Computed substitutions in a nanobody against a RelE/ParE family toxin from Endozoicomonas

An arginine in a loop, next to a strand that carries a tyrosine, is the most distinctive feature of this site: it offers a positive charge beside aromatic and aliphatic surface. The target is a type II toxin-antitoxin system RelE/ParE family toxin from Endozoicomonas, and the chain shown may be one domain of it. The binder is a nanobody of 116 residues. Structures and binding effects alike are inferred by computation here; none is an experimental observation.

Target sequence: MKVRLSVAARDDYRKIATYLDEHCPAVTDRILDTLKFNLDRLQDHPMAGNKVGRYRKIQVVGTPYVMYYLLTTSELLVVRIFHEKQKR

Starting nanobody sequence: EVQLQASGGGLVQAGGSLRLSCAASRSISGLLFMGWYRQAPGKQRELVASIFSEDYRDYPDSVKGRFAISRDNAENTVYLQMNSLKPEDTAVYYCNTADYSGREFWGQGTQVTVSS

Here is the predicted structure of the unmutated complex.
């Protein structure tokens, strides 16, 4: 299944990278590589995330980030990438 | 706990418009998504619109171009603008949401009836 990021999710990725470079530069590459690895795994395991309404939620293990995505007939669209402590 | 109140349904002639409202009991900026579903008698509940966070909107082909979801954070309300209504749009319409822990909440339905 093809994986695509929404405009908002691409923006989330860039903001995560900027934040890490400013505050935790020693871990930036590891966290971003882990995000990319989990995006690649979703191509093969699109049902891995837990359902929340129309969407699915998957924790990116080894990082404090969560990916929210949805499935269509032919693609997986990542809609947002949030910090796990995102405001309730 | 999130309480949702759906309103705005009614009887309308084919080709007409309605706007549904879904008022939330807490700030919608703290909710993961807001969605609208409908259920006609004898049919499964189906998605008609959702808005994730503040910018991603999703619609099935059956309503795309006719229905539009929007949000008003100041009023804690999400709207469904329904244009060019058809008799097959007749259903009870429900709104739902989820918090960031993944708990879902549903409103009571509002009836939409489209006459030919």
């Amino acid at each position: 299944m093809k994986v695509r990021l929404s405009v908002a999710a691409r923006d989330d990725y860039r903001k995560i990278a900027t934040y890490l470079d400013e505050h935790c530069p020693a871990v930036t590459d590891r966290i971003l590589d882990t995000l990319k690895f989990n995006l690649d795994r979703l191509q093969d395991h699109p049902m891995a995330g837990n359902k929340v309404g129309r969407y699915r939620k998957i924790q990116v293990v080894g990082t404090p980030y969560v990916m929210y995505y949805l499935l269509t007939t032919s693609e997986l669209l990542v809609v947002r990438i949030f910090h796990e402590k995102q405001k309730r | 706990e999130v309480q949702l109140q759906a309103s705005g349904g009614g009887l309308v002639q084919a080709g007409g418009s309605l706007r549904l409202s879904c008022a939330a009991s807490r700030s919608i900026s703290g909710l993961l998504f807001m969605g609208w579903y409908r259920q006609a008698p004898g049919k499964q509940r189906e998605l008609v619109a959702s808005i994730f966070s503040e910018d991603y909107r999703d619609y099935p082909d059956s309503v795309k171009g006719r229905f539009a979801i929007s949000r008003d954070n100041a009023e804690n309300t999400v709207y469904l603008q329904m244009n060019s209504l058809k008799p097959e749009d007749t259903a009870v319409y429900y709104c739902n949401t989820a918090d960031y822990s993944g708990r879902e909440f549903w409103g009571q339905g509002t009836q939409v009836t489209v006459s030919s």

Residues are numbered sequentially along each chain, not by an antibody scheme. The arginine is the target's Arg54. In the starting model, the binder's Asp58 in CDR2 forms a salt bridge with it, and framework Leu47 packs against it. Nearby, binder Ser50 hydrogen-bonds to target Tyr55, and the side chain of binder Glu104, in CDR3, hydrogen-bonds to the backbone of target Gly53. Binder Phe52 lies against target Tyr55, Tyr68, Val79 and Arg80, while binder Leu32 and Phe33 in CDR1 cover Tyr68 and the Val52 to Tyr55 stretch. Binder Tyr100 in CDR3 makes a backbone hydrogen bond to target Lys57 and packs on Phe82 and Lys87. Each candidate below is compared with the parent sequence, meaning the best design up to that point.

The first candidate has valine in place of Tyr56, in CDR2. Predicted affinity is essentially unchanged, and the parent sequence stays as it is. Tyr56 packs on target Leu70, Leu77 and Val79; the valine keeps Leu77 and Val79 but gives up Leu70. Elsewhere, binder Tyr100 gains a backbone hydrogen bond to target Tyr68. A likely reading is that this greasy patch accepts a smaller hydrophobic side chain.

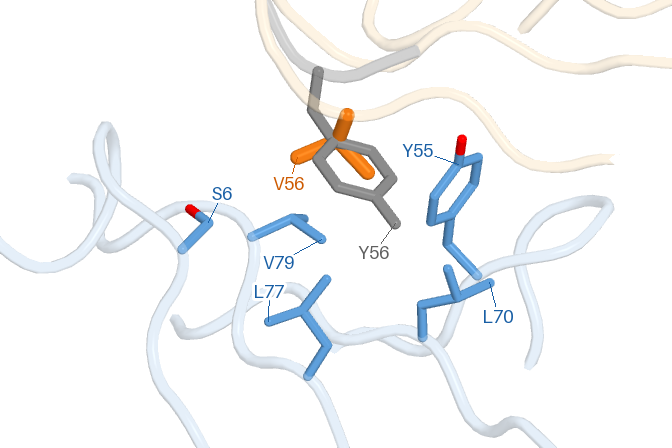
Valine in place of binder Tyr56, near target Ser6, Tyr55, Leu70, Leu77 and Val79; the old side chain is gray, the new one orange and the target's residues blue. Dashes in these pictures mark polar contacts in a single prediction; the text follows the consensus of the predictions, so the two can differ.

The next candidate carries phenylalanine in place of Leu32, in CDR1. The substitution is computed to be unfavorable, so the parent sequence is kept. Leu32 packs on target Tyr68, and with phenylalanine the model no longer settles on a binding arrangement that can be trusted. The larger ring may be too bulky for the space the leucine fills.

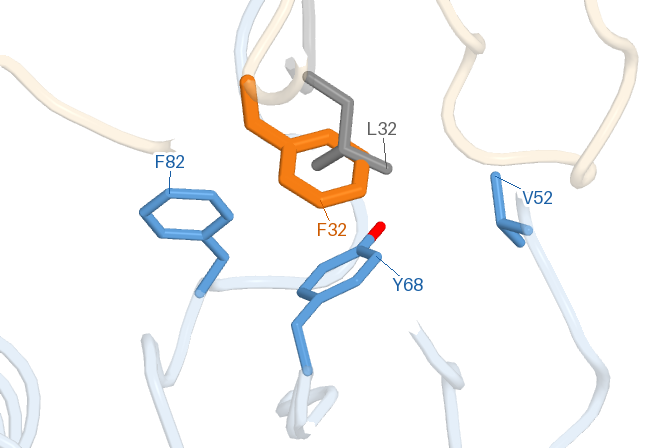
Phenylalanine in place of binder Leu32, laid onto the earlier design's pose, with target Val52, Tyr68 and Phe82.

Two substitutions come together in the following candidate: histidine in place of Phe33, in CDR1, and leucine in place of Asp55, in CDR2. Predicted affinity is lower, and the parent sequence stands. Phe33 packs on target Val52, Gly53 and Tyr55, whereas Asp55 only grazes Ala8 and Arg80. The model gives no reliable placement for either new residue. Histidine is more polar than phenylalanine and leucine removes a negative charge, so either could contribute; the pair cannot be separated.

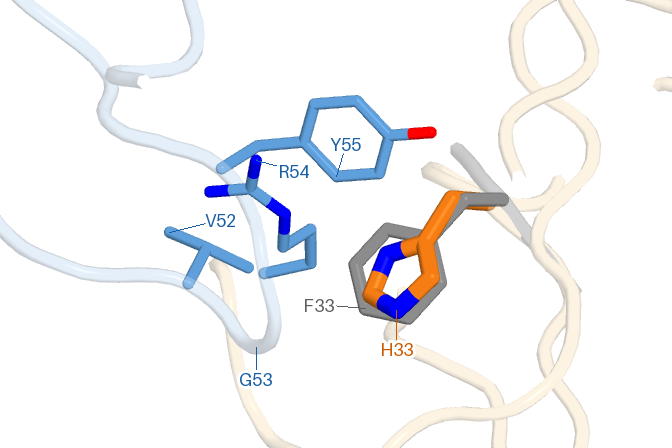
Histidine in place of binder Phe33, laid onto the earlier design's pose, with target Val52, Gly53, Arg54 and Tyr55.

Methionine in place of Glu104, in CDR3, makes the next candidate. It is computed to be unfavorable and is not carried forward. The glutamate side chain hydrogen-bonds to the backbone of target Gly53. Methionine is uncharged and cannot offer an equivalent polar contact, which probably matters here, although the model's pose for the variant is too uncertain to show what replaces it.

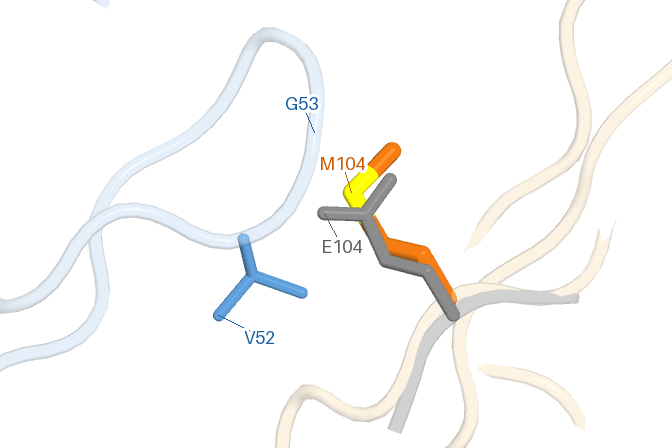
Methionine in place of binder Glu104, laid onto the earlier design's pose, with target Val52 and Gly53.

Another candidate places leucine in place of Asp58, in CDR2. Predicted affinity drops, and the parent sequence remains. Asp58 holds the salt bridge with target Arg54. Leucine has no charge to pair with the arginine, a plausible cause of the loss, though the variant's own contacts cannot be read with confidence.

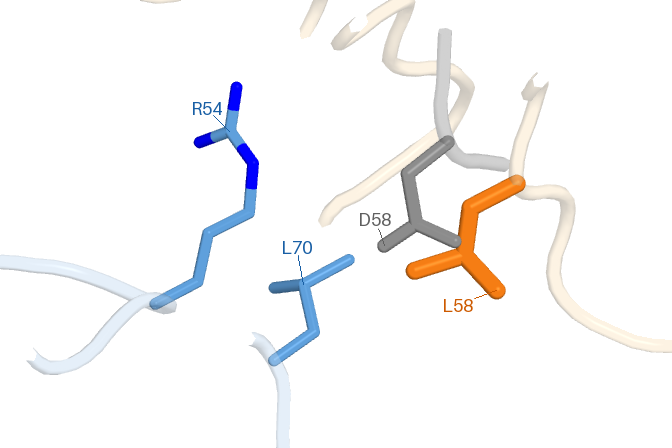
Leucine in place of binder Asp58, with target Arg54 and Leu70.

The next candidate again has two substitutions, both in CDR2: proline in place of Phe52 and isoleucine in place of Tyr56. Together they are computed to be unfavorable, and neither is kept. Phe52 packs on target Tyr55, Tyr68, Val79 and Arg80; Tyr56 covers Leu70, Leu77 and Val79. No dependable pose emerges for the double variant. Since valine at position 56 leaves the prediction level, suspicion falls on the loss of the aromatic ring at position 52, but this pair alone does not prove it.

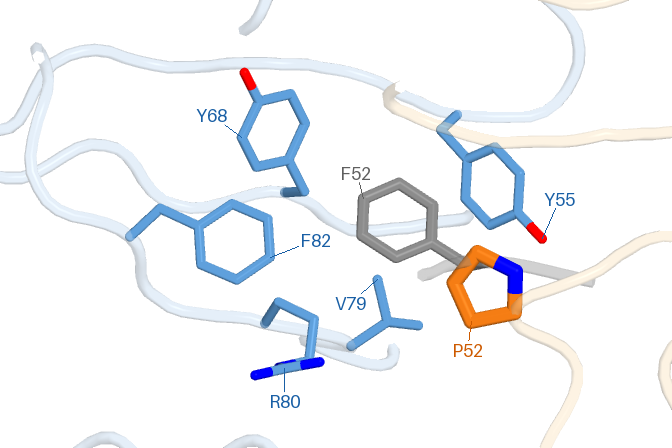
Proline in place of binder Phe52, laid onto the earlier design's pose, with target Tyr55, Tyr68, Val79, Arg80 and Phe82.

Position 32 returns with proline in place of Leu32. Predicted affinity is lower once more, and the parent sequence is retained. The leucine's packing on target Tyr68 has no trustworthy counterpart in the new model. Proline is smaller and more rigid than leucine, so it may both fill less space and constrain the CDR1 loop.

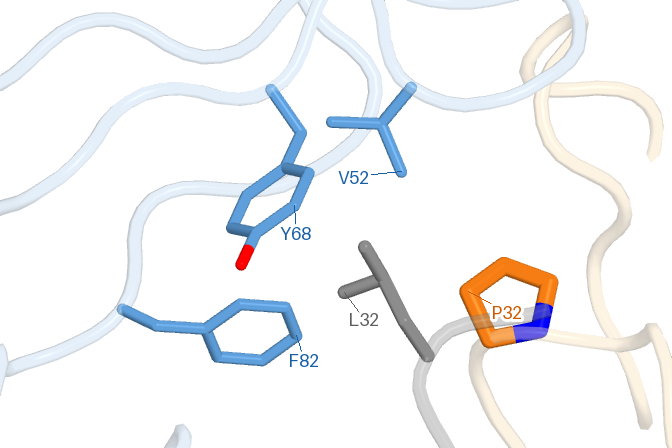
Proline in place of binder Leu32, with target Val52, Tyr68 and Phe82.

Glutamate in place of Gly30, in CDR1, defines the next candidate. The prediction is level with the parent sequence, which therefore stays in place. Gly30 lightly touches target Arg88, and so does the glutamate. An acid near a basic residue could be expected to help, but no salt bridge appears in the model, which fits the flat result.

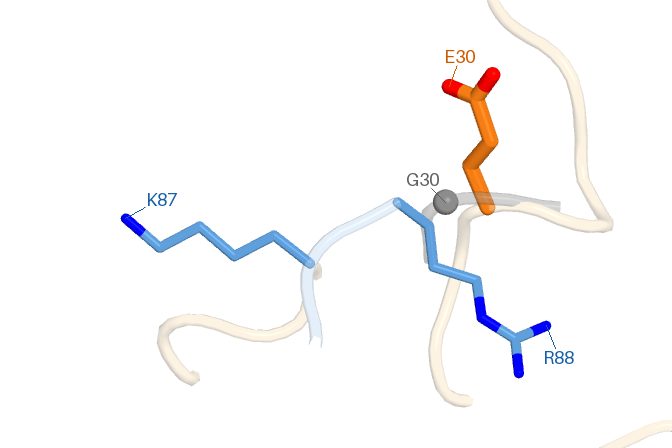
Glutamate in place of binder Gly30, with target Lys87 and Arg88.

The next candidate has aspartate in place of Ser50, in CDR2. Predicted affinity is higher, and aspartate at 50 enters the parent sequence. The serine's hydrogen bond to target Tyr55 is kept by the aspartate, which also packs on that tyrosine and adds a salt bridge with target Arg54. The extra negative charge beside the arginine is a reasonable explanation. There are costs: binder Ser53 loses its hydrogen bond to target Arg80, and binder Glu104 now packs on Gly53 instead of hydrogen-bonding to its backbone.

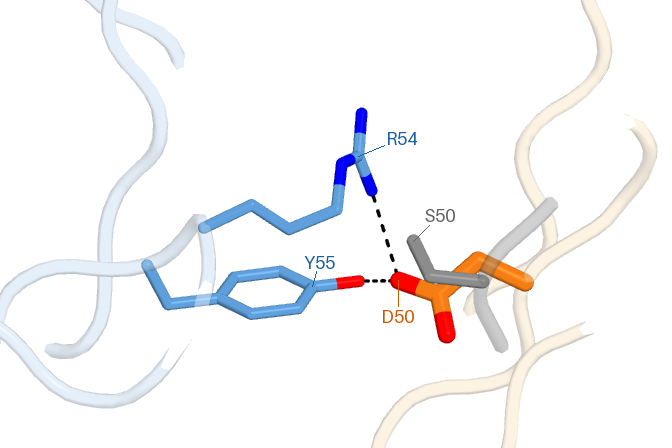
Aspartate in place of binder Ser50, with target Arg54 and Tyr55.

Valine in place of Gly102, in CDR3, follows. It is computed to be unfavorable and goes no further. Gly102 makes only slight contact with target Val52, and the variant has no confidently placed contacts. Added bulk where glycine had no side chain is the likeliest problem, though the contacts do not demonstrate it.

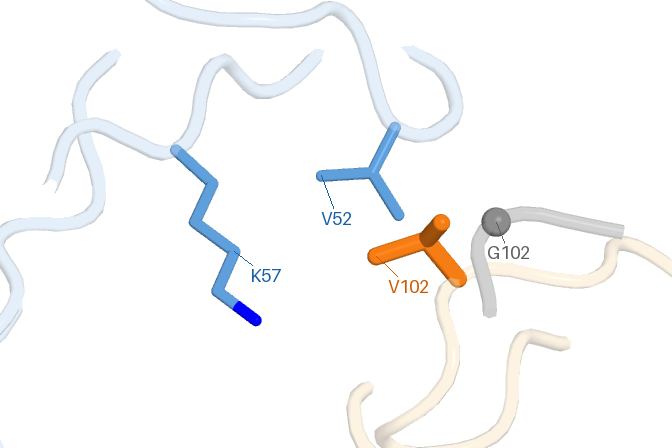
Valine in place of binder Gly102, with target Val52 and Lys57.

Next come phenylalanine in place of Leu31 and glutamine in place of Phe33, both in CDR1. Predicted affinity is lower for the pair, and the parent sequence is unchanged. Leu31 has no steady contact with the target, while Phe33 packs on target Val52, Gly53 and Tyr55. Glutamine is polar and lacks a ring, so it probably suits that surface poorly, but a contribution from position 31 cannot be excluded.

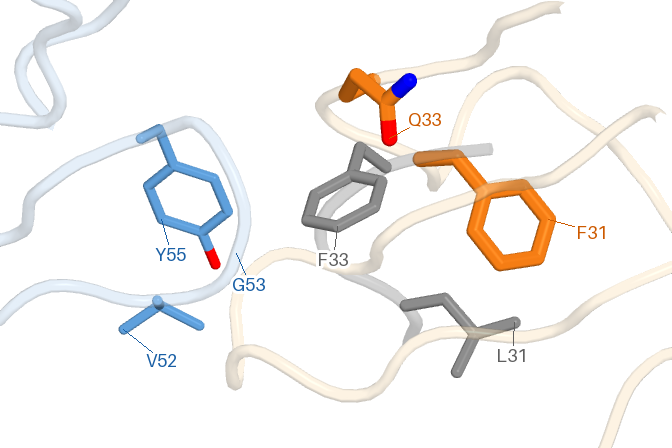
Glutamine in place of binder Phe33 and phenylalanine in place of binder Leu31, with target Val52, Gly53 and Tyr55.

Aspartate in place of Gly30, in CDR1, is combined with aspartate in place of Tyr100, in CDR3. The combination is computed to be favorable, and both substitutions join the parent sequence. Asp30 forms a salt bridge with target Lys87, where the glycine only brushed Arg88. Tyr100 packs on Arg88 in the parent model; Asp100 touches target Val52, Lys57, Tyr68 and Arg88 only lightly. Binder Leu32 also packs on Arg88, and binder Ser53 regains its hydrogen bond to Arg80. Negative charge near the target's basic residues may explain the gain, but the two positions are not yet separated.

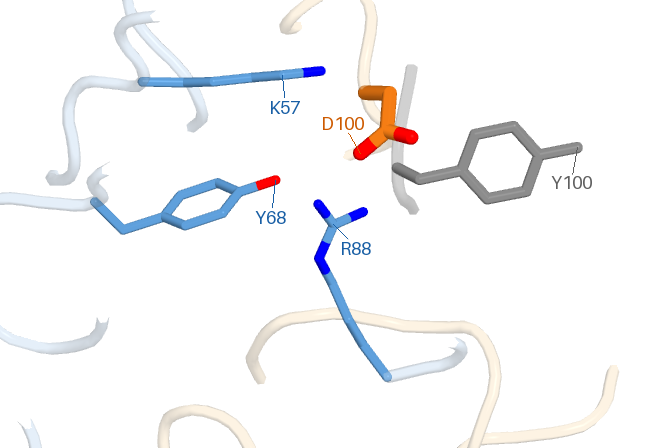
Aspartate in place of binder Tyr100, with target Lys57, Tyr68 and Arg88.

Asparagine in place of Asp50 tests the CDR2 acid. Predicted affinity is much lower, and Asp50 stays. The aspartate bridges to target Arg54 and both hydrogen-bonds to and packs on Tyr55. Asparagine is similar in size but uncharged, so loss of the charge is the natural suspect. The model's pose is unreliable, however, and the neutral serine once present here leaves open why the drop is so large.

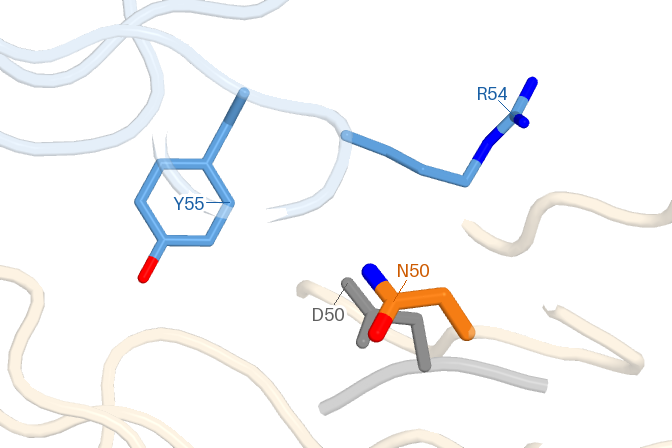
Asparagine in place of binder Asp50, with target Arg54 and Tyr55.

The following candidate has glycine in place of Asp30, restoring the original residue. The prediction barely moves, and the parent sequence keeps its aspartate. The salt bridge with target Lys87 disappears, leaving a faint touch on Arg88. That bridge therefore seems to add little, and the gain from the earlier pair appears to rest mainly on aspartate at position 100.

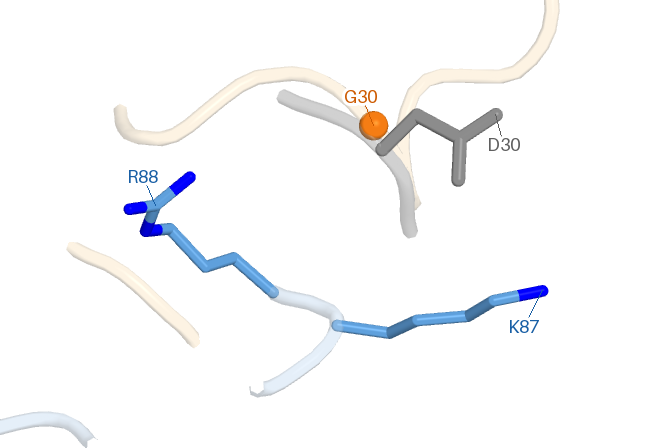
Glycine in place of binder Asp30, with target Lys87 and Arg88.

Glycine in place of Ser53, in CDR2, comes next. The substitution is computed to be strongly favorable and becomes part of the parent sequence. It gives up the serine's hydrogen bond to target Arg80, keeping light contact with Arg80, Phe82 and Arg88. In return, binder Ser29 and target Arg88 form a backbone-to-backbone hydrogen bond, the backbone of binder Phe52 hydrogen-bonds to Arg80, and Asp50 also packs on Arg54. Phe33 no longer packs on Gly53, nor Tyr56 on Leu70. Glycine's small size may let the neighboring loops settle closer.

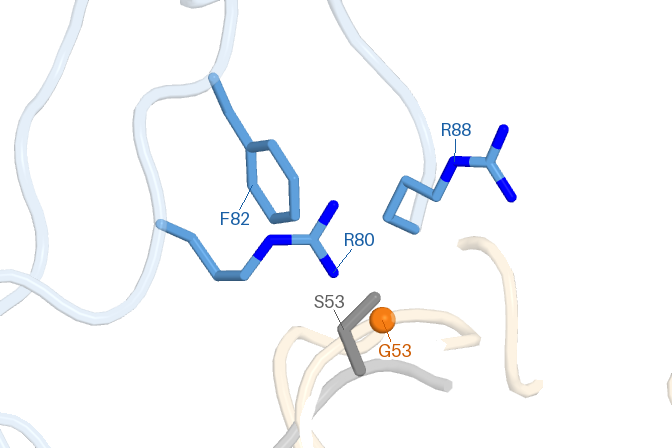
Glycine in place of binder Ser53, with target Arg80, Phe82 and Arg88.

Leucine in place of Phe52 is the next substitution. Predicted affinity falls sharply, and the phenylalanine remains. Phe52 packs on target Tyr55, Tyr68, Val79, Arg80 and Phe82, with a backbone hydrogen bond to Arg80; leucine keeps only the packing on Tyr55 and Arg80. Also gone are the Ser29 bond to Arg88, the Asp30 bridge to Lys87 and the packing of Tyr56 on Ser6, while Phe33 regains Gly53. The smaller, non-aromatic side chain probably cannot cover the same surface.

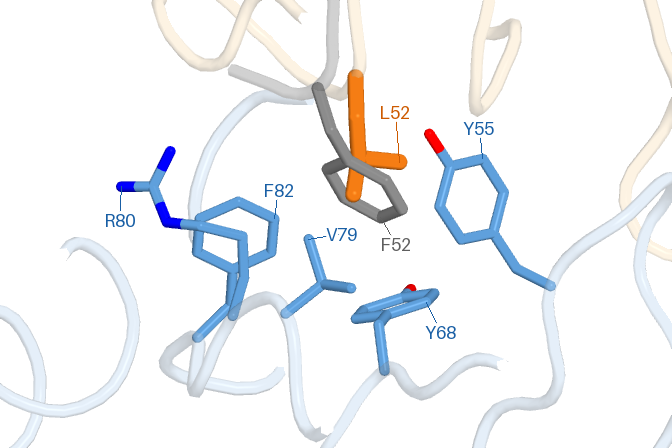
Leucine in place of binder Phe52, with target Tyr55, Tyr68, Val79, Arg80 and Phe82.

A further candidate pairs glutamine in place of Met34, in CDR1, with alanine in place of Arg103, in CDR3. Predicted affinity is higher, and both enter the parent sequence. None of the four residues, old or new, has a steady contact with the target, so the contacts do not explain the gain, and neither substitution can be credited separately.

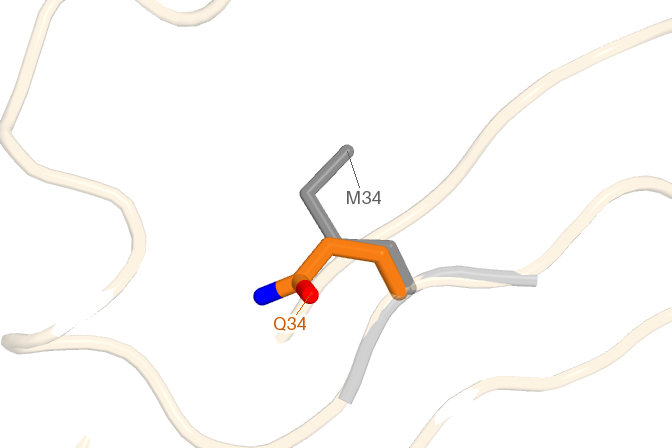
Glutamine in place of binder Met34; no target residue is close enough to be drawn.

Phenylalanine in place of Tyr56 revisits the CDR2 patch. The computed effect is neutral, and the tyrosine is retained. Tyr56 packs on target Ser6 and Val79; phenylalanine keeps both and adds Tyr55 and Leu77. The two side chains differ only by a hydroxyl group, which seems to matter little here, and the added packing brings no predicted benefit.

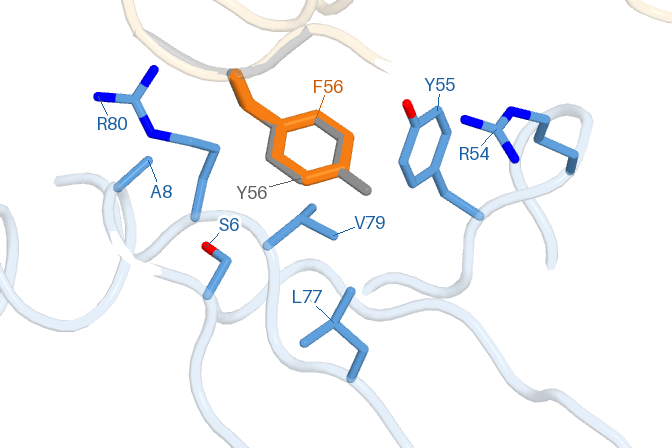
Phenylalanine in place of binder Tyr56, with target Ser6, Ala8, Arg54, Tyr55, Leu77, Val79 and Arg80.

The best design overall is therefore the parent sequence with Asp30, Gln34, Asp50, Gly53, Asp100 and Ala103, and its predicted affinity is much higher than that of the starting nanobody.

Best nanobody sequence: EVQLQASGGGLVQAGGSLRLSCAASRSISDLLFQGWYRQAPGKQRELVADIFGEDYRDYPDSVKGRFAISRDNAENTVYLQMNSLKPEDTAVYYCNTADDSGAEFWGQGTQVTVSS

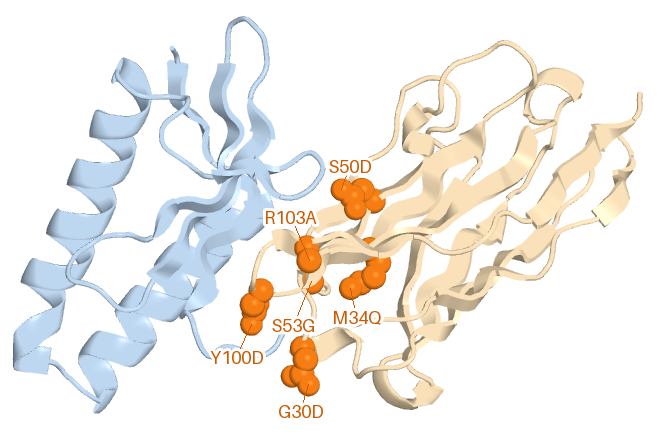
The whole final complex, with the target pale blue, the binder pale orange, and the side chains that differ from the start as orange spheres.

What this target wants from a binder, as far as the predictions favor anything, is negative charge around its basic residues and a snug hydrophobic core between them. Two acids, Asp50 and Asp58, face Arg54 in the final model; asparagine at 50 and leucine at 58 are both predicted to weaken binding. Aspartate at 100 is favored near Arg88, with which it forms a salt bridge in the final model, whereas acids at position 30 make little predicted difference. Position 52 calls for a large aromatic side chain: leucine is strongly disfavored, and proline does poorly in a pair. Leucine suits position 32 better than phenylalanine or proline. Phenylalanine looks preferable at 33, although both polar replacements were tested alongside another change. Position 56 is forgiving, with tyrosine, phenylalanine and valine predicted to perform alike. Glycine is favored at 53 and 102, where side chains may crowd the loops, and glutamate is preferred to methionine at 104. The predictions advise against removing the acids that face Arg54, shrinking the aromatic residue at 52 or adding bulk at 102. The benefit of the paired changes at 34 and 103 is best treated as an unexplained computed result, not a rule.